Researcher: The target is a DUF4160 domain-containing protein from Pseudomonadota, or possibly one domain of it: MPTLLKIKGYRFYFHSNELGEPPHVHVDKDGRSAKFWLESVTVARNHHLTSLELREIGRIISSHRIDFIGRWHEHFDSH

The starting binder is a nanobody: EVQLVESGGGLVQAGGSLRLSCVASGIDMSEMYVAWYRQPPGNERDWVATILGDASVYADSVKGRFTVSRDNAKNTLYLQMNSLEPEDTATYYCWDFRRRIWGQGTLVTVSS

Computed backbone of the complex, before any changes:
């Protein structure tokens, strides 16, 4: 599972794309985690990250959105 | 019913250009999260390009040669393909991520 970015204690990475889902990214910090949709930059699932942390994560994702989507496609949709 | 229909494929010489269209019906293109894929003969489908509002993302193999665009008034996604190479030979599909639907595809054959 490739790590895309580590910043401010957050680790952004890709998980398995077992369900054919739209481009998304996982983020974890200190055993807590969330999943974000990359197109809308919205929370898909949250496991104990705070509202403040989710907002900060959303800003980070927004600034890397094009890169993360491109890398998602190259990881899951390219041969 | 939501449908995607590709067109504009054909036979073209290397170095040539083609413009593919993907017309949506049953829903507005502005509400879709859509991309172009291609399937070379005997191979798996590969991602080509994705449109994101005013931005576009391209596979490395097509950067600088292909341009994706959208005309919401015509409910159509376009793929402008320039400087075509034989390796671009494939069936080209449009895909909606939200509804998980493919079009039927349009064949592009690039001769040397």
């Amino acid at each position: 599972m490739p790590t895309l970015l580590k910043i401010k204690g957050y680790r952004f990475y890709f998980h398995s794309n077992e369900l054919g889902e739209p481009p998304h990214v996982h983020v974890d910090k200190d055993g807590r985690s969330a999943k974000f949709w990359l197109e809308s930059v919205t929370v898909a699932r949250n496991h104990h990250l705070t509202s403040l942390e989710l907002r900060e994560i959303g800003r980070i994702i927004s600034s890397h959105r094009i890169d993360f989507i491109g890398r998602w496609h190259e990881h899951f949709d390219s041969h | 019913e939501v449908q995607l229909v590709e067109s504009g494929g054909g036979l073209v010489q290397a170095g040539g250009s083609l413009r593919l269209s993907c017309v949506a019906s049953g829903i507005d293109m502005s509400e879709m999260y859509v991309a172009w894929y291609r399937q070379p003969p005997g191979n798996e489908r590969d991602w080509v390009a994705t449109i994101l509002g005013d931005a576009s993302v391209y596979a490395d193999s097509v950067k600088g040669r292909f341009t994706v665009s959208r005309d919401n008034a015509k409910n159509t996604l376009y793929l402008q393909m320039n400087s075509l190479e034989p390796e671009d030979t494939a069936t080209y599909y449009c895909w909606d991520f939200r509804r998980r639907i493919w079009g039927q595809g349009t064949l592009v054959t690039v001769s040397s």

Where do they meet?

Modeller: On a target helix carrying I66, I69, H73 and E74, and on loops that include L19 to P23, E39, D77 and H79. The binder's CDR2 lies against the helix, CDR1 and CDR3 reach P23 and E39, and its framework meets D77 and H79. Numbering is sequential along each chain, not an antibody scheme. All structures here are predictions, and each effect comes from comparing computed interfaces, not from measurement.

Researcher: What does R100W do in the binder's CDR3?

Modeller: R100 hydrogen bonds to the backbone of target L19 and G20. Replacing it is a large predicted loss. The model cannot place this candidate reliably, but a bulky, rigid indole may fit poorly beside that loop.

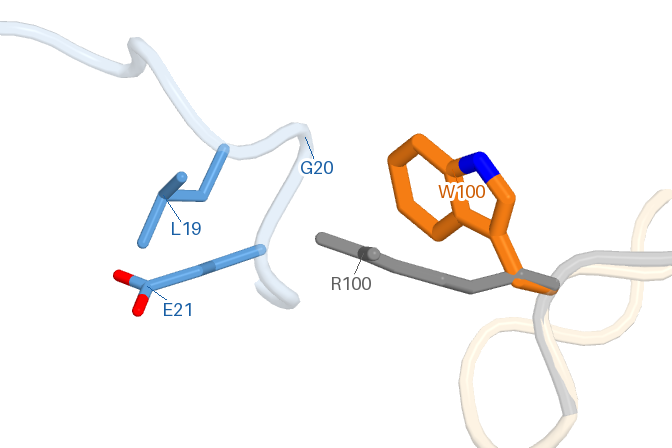
R100W is overlaid on the earlier pose near target L19, G20 and E21, with the old side chain gray, the new one orange and target residues blue. Only one of the repeated predictions is pictured each time, with dashes for its possible hydrogen bonds; only those that persist from model to model count as bonds in the text.

Researcher: And V57S, in CDR2?

Modeller: V57 rests against target I66. The mutation is computed to be unfavorable, and no dependable binding geometry emerges. A small, polar serine probably covers the hydrophobic isoleucine less well.

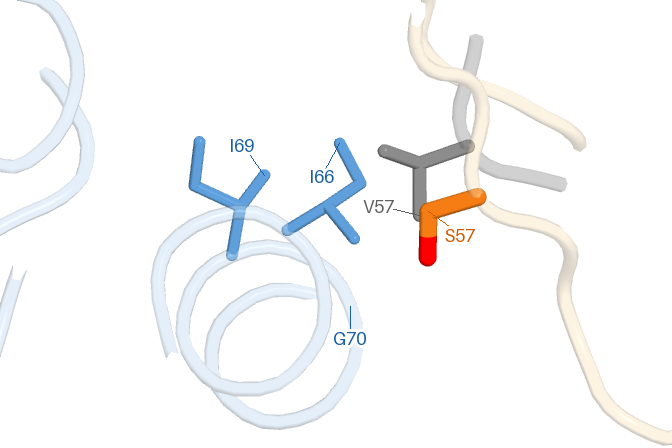
V57S is shown with target I66, I69 and G70.

Researcher: What about V57H?

Modeller: This replaces the same valine contact with target I66. The candidate is far less likely to bind, by the model. Its placement is uncertain, though histidine may be both too large and too polar for this patch of helix.

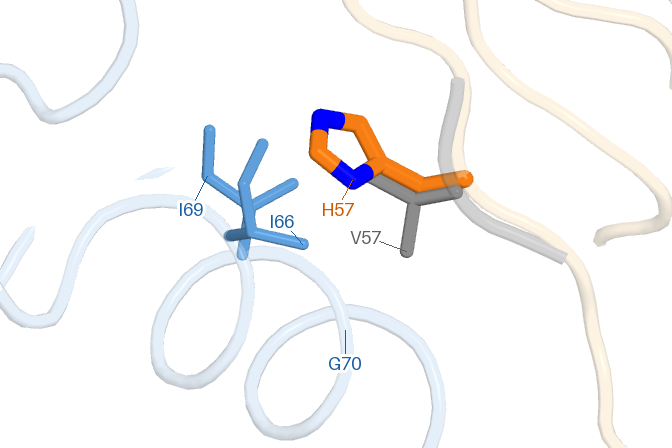
V57H is superimposed on the earlier pose beside target I66, I69 and G70.

Researcher: How does R100F compare with the starting design?

Modeller: It exchanges the arginine that bonds to the backbone of target L19 and G20 for a phenyl ring. It underperforms badly in silico, with no clear docking arrangement. As with tryptophan, aromatic bulk seems poorly tolerated here.

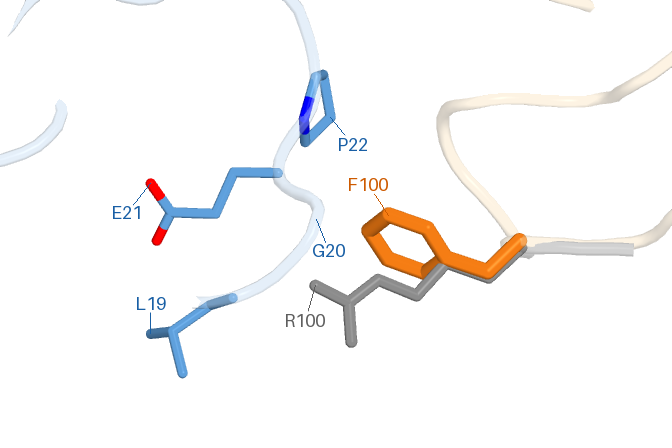
R100F is laid onto the earlier pose with target L19, G20, E21 and P22.

Researcher: What happens with Y33V, in CDR1?

Modeller: Y33 lies against target P23 and E39. The prediction is essentially unchanged, so the start remains the running best. Valine keeps only E39. Binder L52 gains contact with target E39 and binder F97 with target W72, while binder W47 loses its backbone hydrogen bond to target D77. These shifts may cancel out.

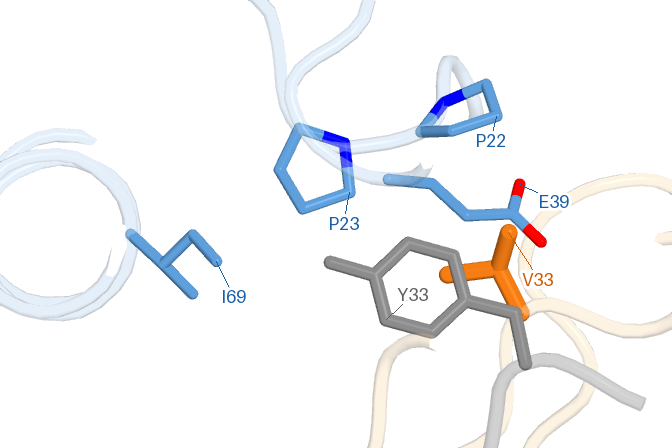
Y33V appears with target P22, P23, E39 and I69.

Researcher: And Y33R?

Modeller: A positive charge takes the tyrosine's place by target P23 and E39. This is predicted to destabilize the complex strongly, and there is no trustworthy pose. Despite the nearby glutamate, the position may need nonpolar packing more than an opposite charge.

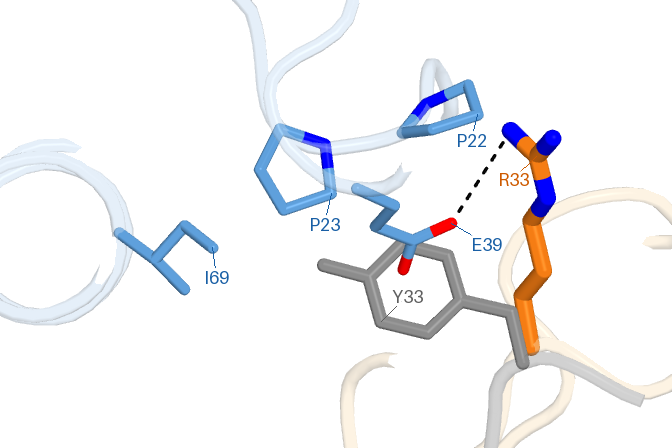
Y33R is drawn beside target P22, P23, E39 and I69.

Researcher: What does the model make of Y33H?

Modeller: The ring touching target P23 and E39 becomes smaller and more polar. That is a predicted loss. The new contacts are unresolved, but a ring alone is apparently not enough.

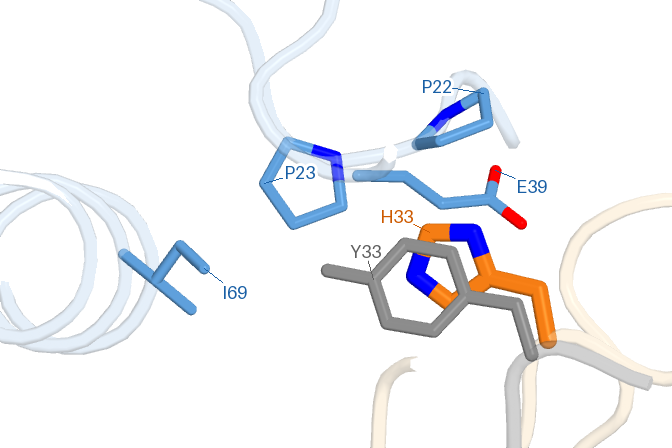
Target P22, P23, E39 and I69 are shown around Y33H.

Researcher: What about T50G, in CDR2?

Modeller: T50 hydrogen bonds to target H73. Glycine is computed to be highly unfavorable, leaving the binder without a settled placement. Losing the hydroxyl could explain that, as could a more flexible backbone.

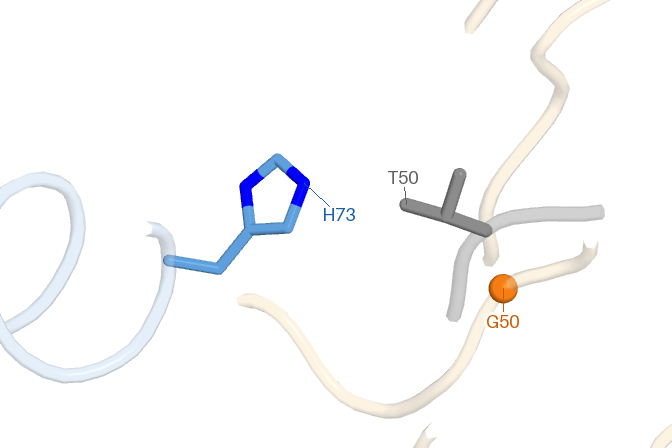
T50G is shown next to target H73.

Researcher: And Y33G?

Modeller: This removes the side chain that meets target P23 and E39. The candidate underperforms in silico and cannot be positioned with confidence. Since valine is tolerated, some nonpolar bulk probably matters here.

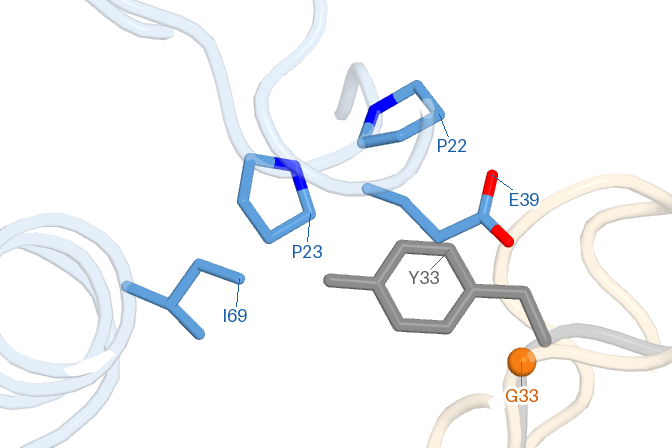
Y33G is overlaid on the earlier pose near target P22, P23, E39 and I69.

Researcher: What does V34M do in CDR1?

Modeller: V34 has no consistent contact with the target. The mutation is a large predicted gain, and this candidate becomes the running best. Methionine makes no consistent contact either, but the interface shifts. Binder W47 gains target G70 and E74, binder L52 trades target I69 for R65, and binder Y33 and F97 leave target P23. Position 34 usually points into the nanobody core, so internal repacking may adjust the binding face.

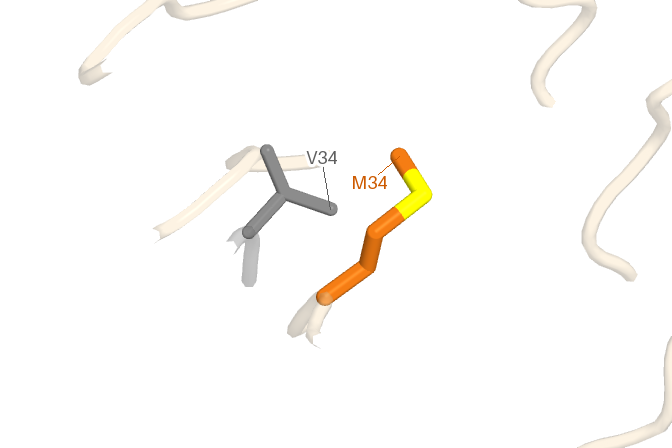
V34M is shown with no target residue close enough to draw.

Researcher: With M34 carried forward, how does Y33F fare?

Modeller: Y33 now touches only target E39. Removing its hydroxyl is computed to be favorable, so F33 joins the running best. Phenylalanine contacts target P23, E39 and I69, probably because a fully nonpolar ring suits proline and isoleucine. Binder W47 adds a hydrogen bond to target H73, and binder F97 and R98 pack against target P23 and E39 respectively. Binder D46 loses its bond to the backbone of target H79.

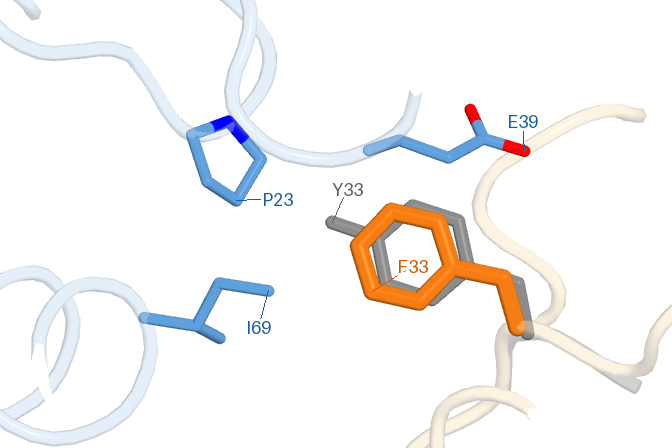
Y33F appears alongside target P23, E39 and I69.

Researcher: What about L52W, in CDR2?

Modeller: In the running best, L52 leans on target E39 and R65. Tryptophan is predicted to destabilize the complex greatly. It reaches target E39, I66 and I69, and binder F97 gains target P22. However, binder F33 loses target I69, and binder R98 no longer packs against target E39. The large ring may displace its neighbours.

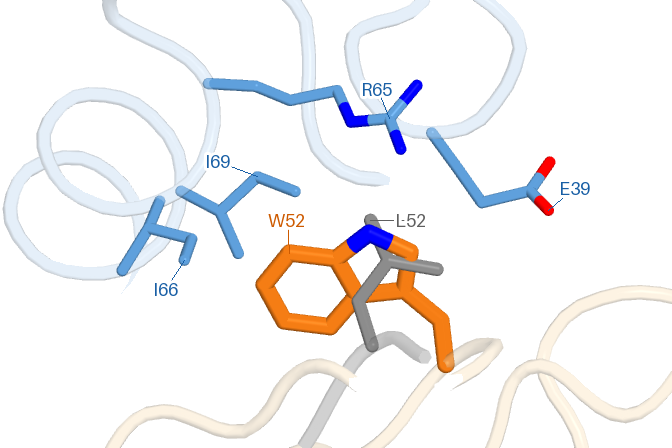
L52W is drawn with target E39, R65, I66 and I69.

Researcher: And V57L?

Modeller: V57 now sits against target I66 and G70. With leucine, the candidate is less likely to bind, by the model. L57 keeps both contacts and adds target I69, but binder F33 loses I69 and binder L52 loses target E39. The extra length may disturb nearby packing, outweighing relief of a like-charge approach between binder D60 and target E74.

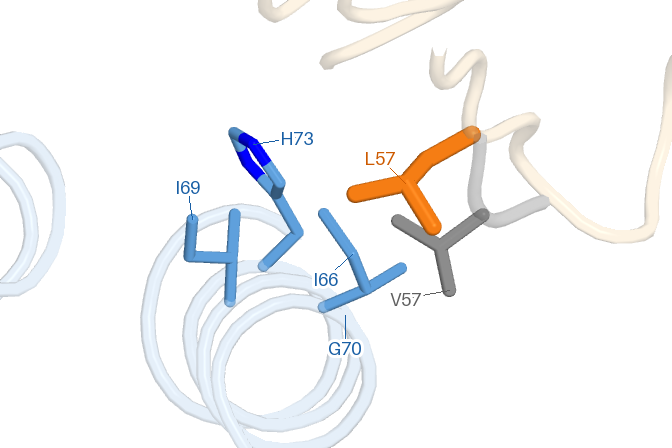
V57L is shown against target I66, I69, G70 and H73.

Researcher: How does R100T come out?

Modeller: R100 only grazes target G20 in the running best. Threonine is computed to be about neutral and is not kept. It makes no lasting target contact. Arginine thus seems dispensable in this background, and the earlier aromatic losses may reflect bulk more than missing hydrogen bonds.

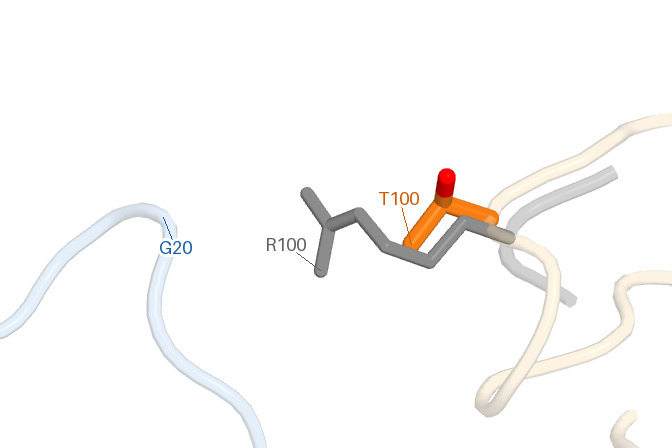
R100T appears near target G20.

Researcher: What about E31D, in CDR1?

Modeller: E31 has no persistent target partner in this design. The candidate performs about equally in silico, so glutamate stays. Aspartate finds no partner either, which fits the lack of change.

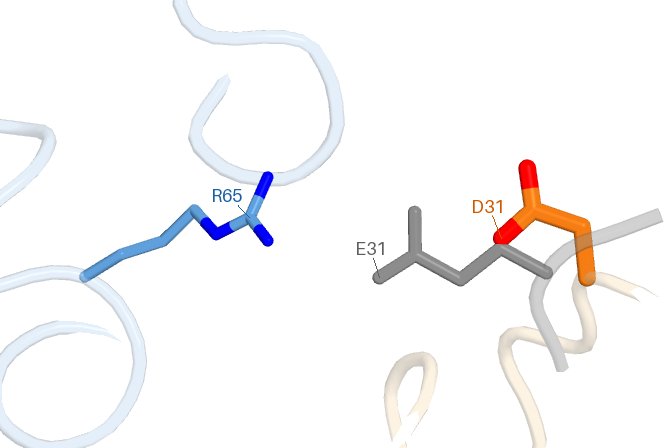
E31D is drawn with target R65.

Researcher: And L52V?

Modeller: This shortens the side chain lying on target E39 and R65. It is a predicted loss. Valine merely brushes target R65, I66 and I69, and binder W47 loses its backbone bond to target D77. Valine is probably too short to fill the space.

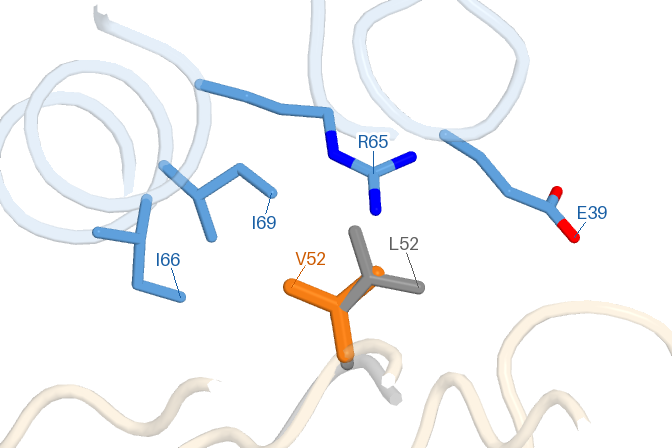
L52V is shown beside target E39, R65, I66 and I69.

Researcher: What does F97E do in CDR3?

Modeller: F97 packs against target P23 and H73. Glutamate is predicted to stabilize the complex and is carried into the running best. E97 hydrogen bonds to target H73, as binder Y37 now does, while binder W47 loses its bond there. Binder D46 regains the backbone of target H79, and binder T50 contacts target I69. The histidine may be better served by a polar partner here than by an aromatic one.

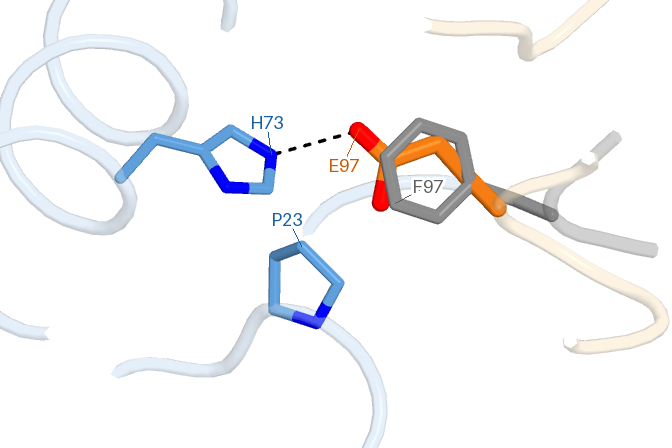
F97E appears with target P23 and H73.

Researcher: On that background, what about F33R?

Modeller: F33 touches target P23, E39 and I69. Arginine is computed to be very unfavorable, and the model settles on no reliable complex. This echoes Y33R, suggesting that a long, charged side chain suits this partly hydrophobic patch poorly in either background.

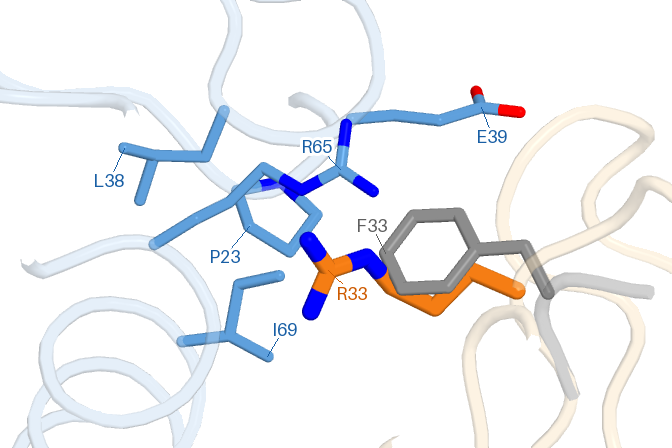
F33R is superimposed on the earlier pose near target P23, L38, E39, R65 and I69.

Researcher: And L52Y?

Modeller: L52 still contacts target E39 and R65. The tyrosine candidate underperforms by a wide margin in silico. Y52 keeps only R65, binder F33 loses target P23, and binder T50 loses both its packing with target I69 and its hydrogen bond to H73. Like tryptophan, tyrosine seems too bulky for its neighbours.

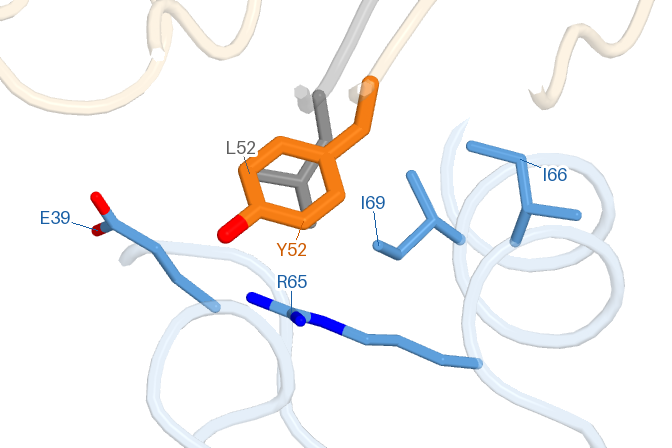
L52Y is drawn among target E39, R65, I66 and I69.

Researcher: Which design is best overall?

Modeller: The one carrying V34M, Y33F and F97E: EVQLVESGGGLVQAGGSLRLSCVASGIDMSEMFMAWYRQPPGNERDWVATILGDASVYADSVKGRFTVSRDNAKNTLYLQMNSLEPEDTATYYCWDERRRIWGQGTLVTVSS

It is a large predicted gain over the start, and its interface is modelled with confidence.

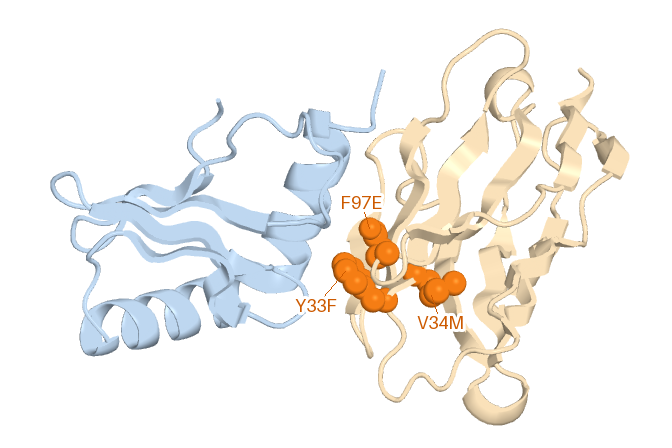
The whole final complex is shown with the target pale blue, the binder pale orange and the side chains that differ from the start as orange spheres.

Researcher: What does this target want from a binder?

Modeller: The predictions favor closely fitted nonpolar side chains along the helix and nearby loops. That means binder F33 against target P23, E39 and I69, binder L52 against target E39 and R65, and binder V57 against target I66 and G70. Methionine is favored at binder position 34, probably as indirect support.

They also favor hydrogen-bonding partners around target H73, supplied by binder Y37, T50 and E97. In the final model, binder W47 spans target G70, H73, E74 and D77, and binder E44 and D46 bond to target H79. Binder R98 and E31 form salt bridges with target E39 and R65 respectively. No candidate varies the framework contacts or R98, so their importance is inferred from the structure alone.

The predictions disfavor large aromatics at binder positions 52 and 100, valine at 52, serine, histidine or leucine at 57, glycine at 50, and arginine, histidine or glycine at 33. A bigger side chain that reaches more of this target can still be a predicted loss when its neighbours give up their contacts.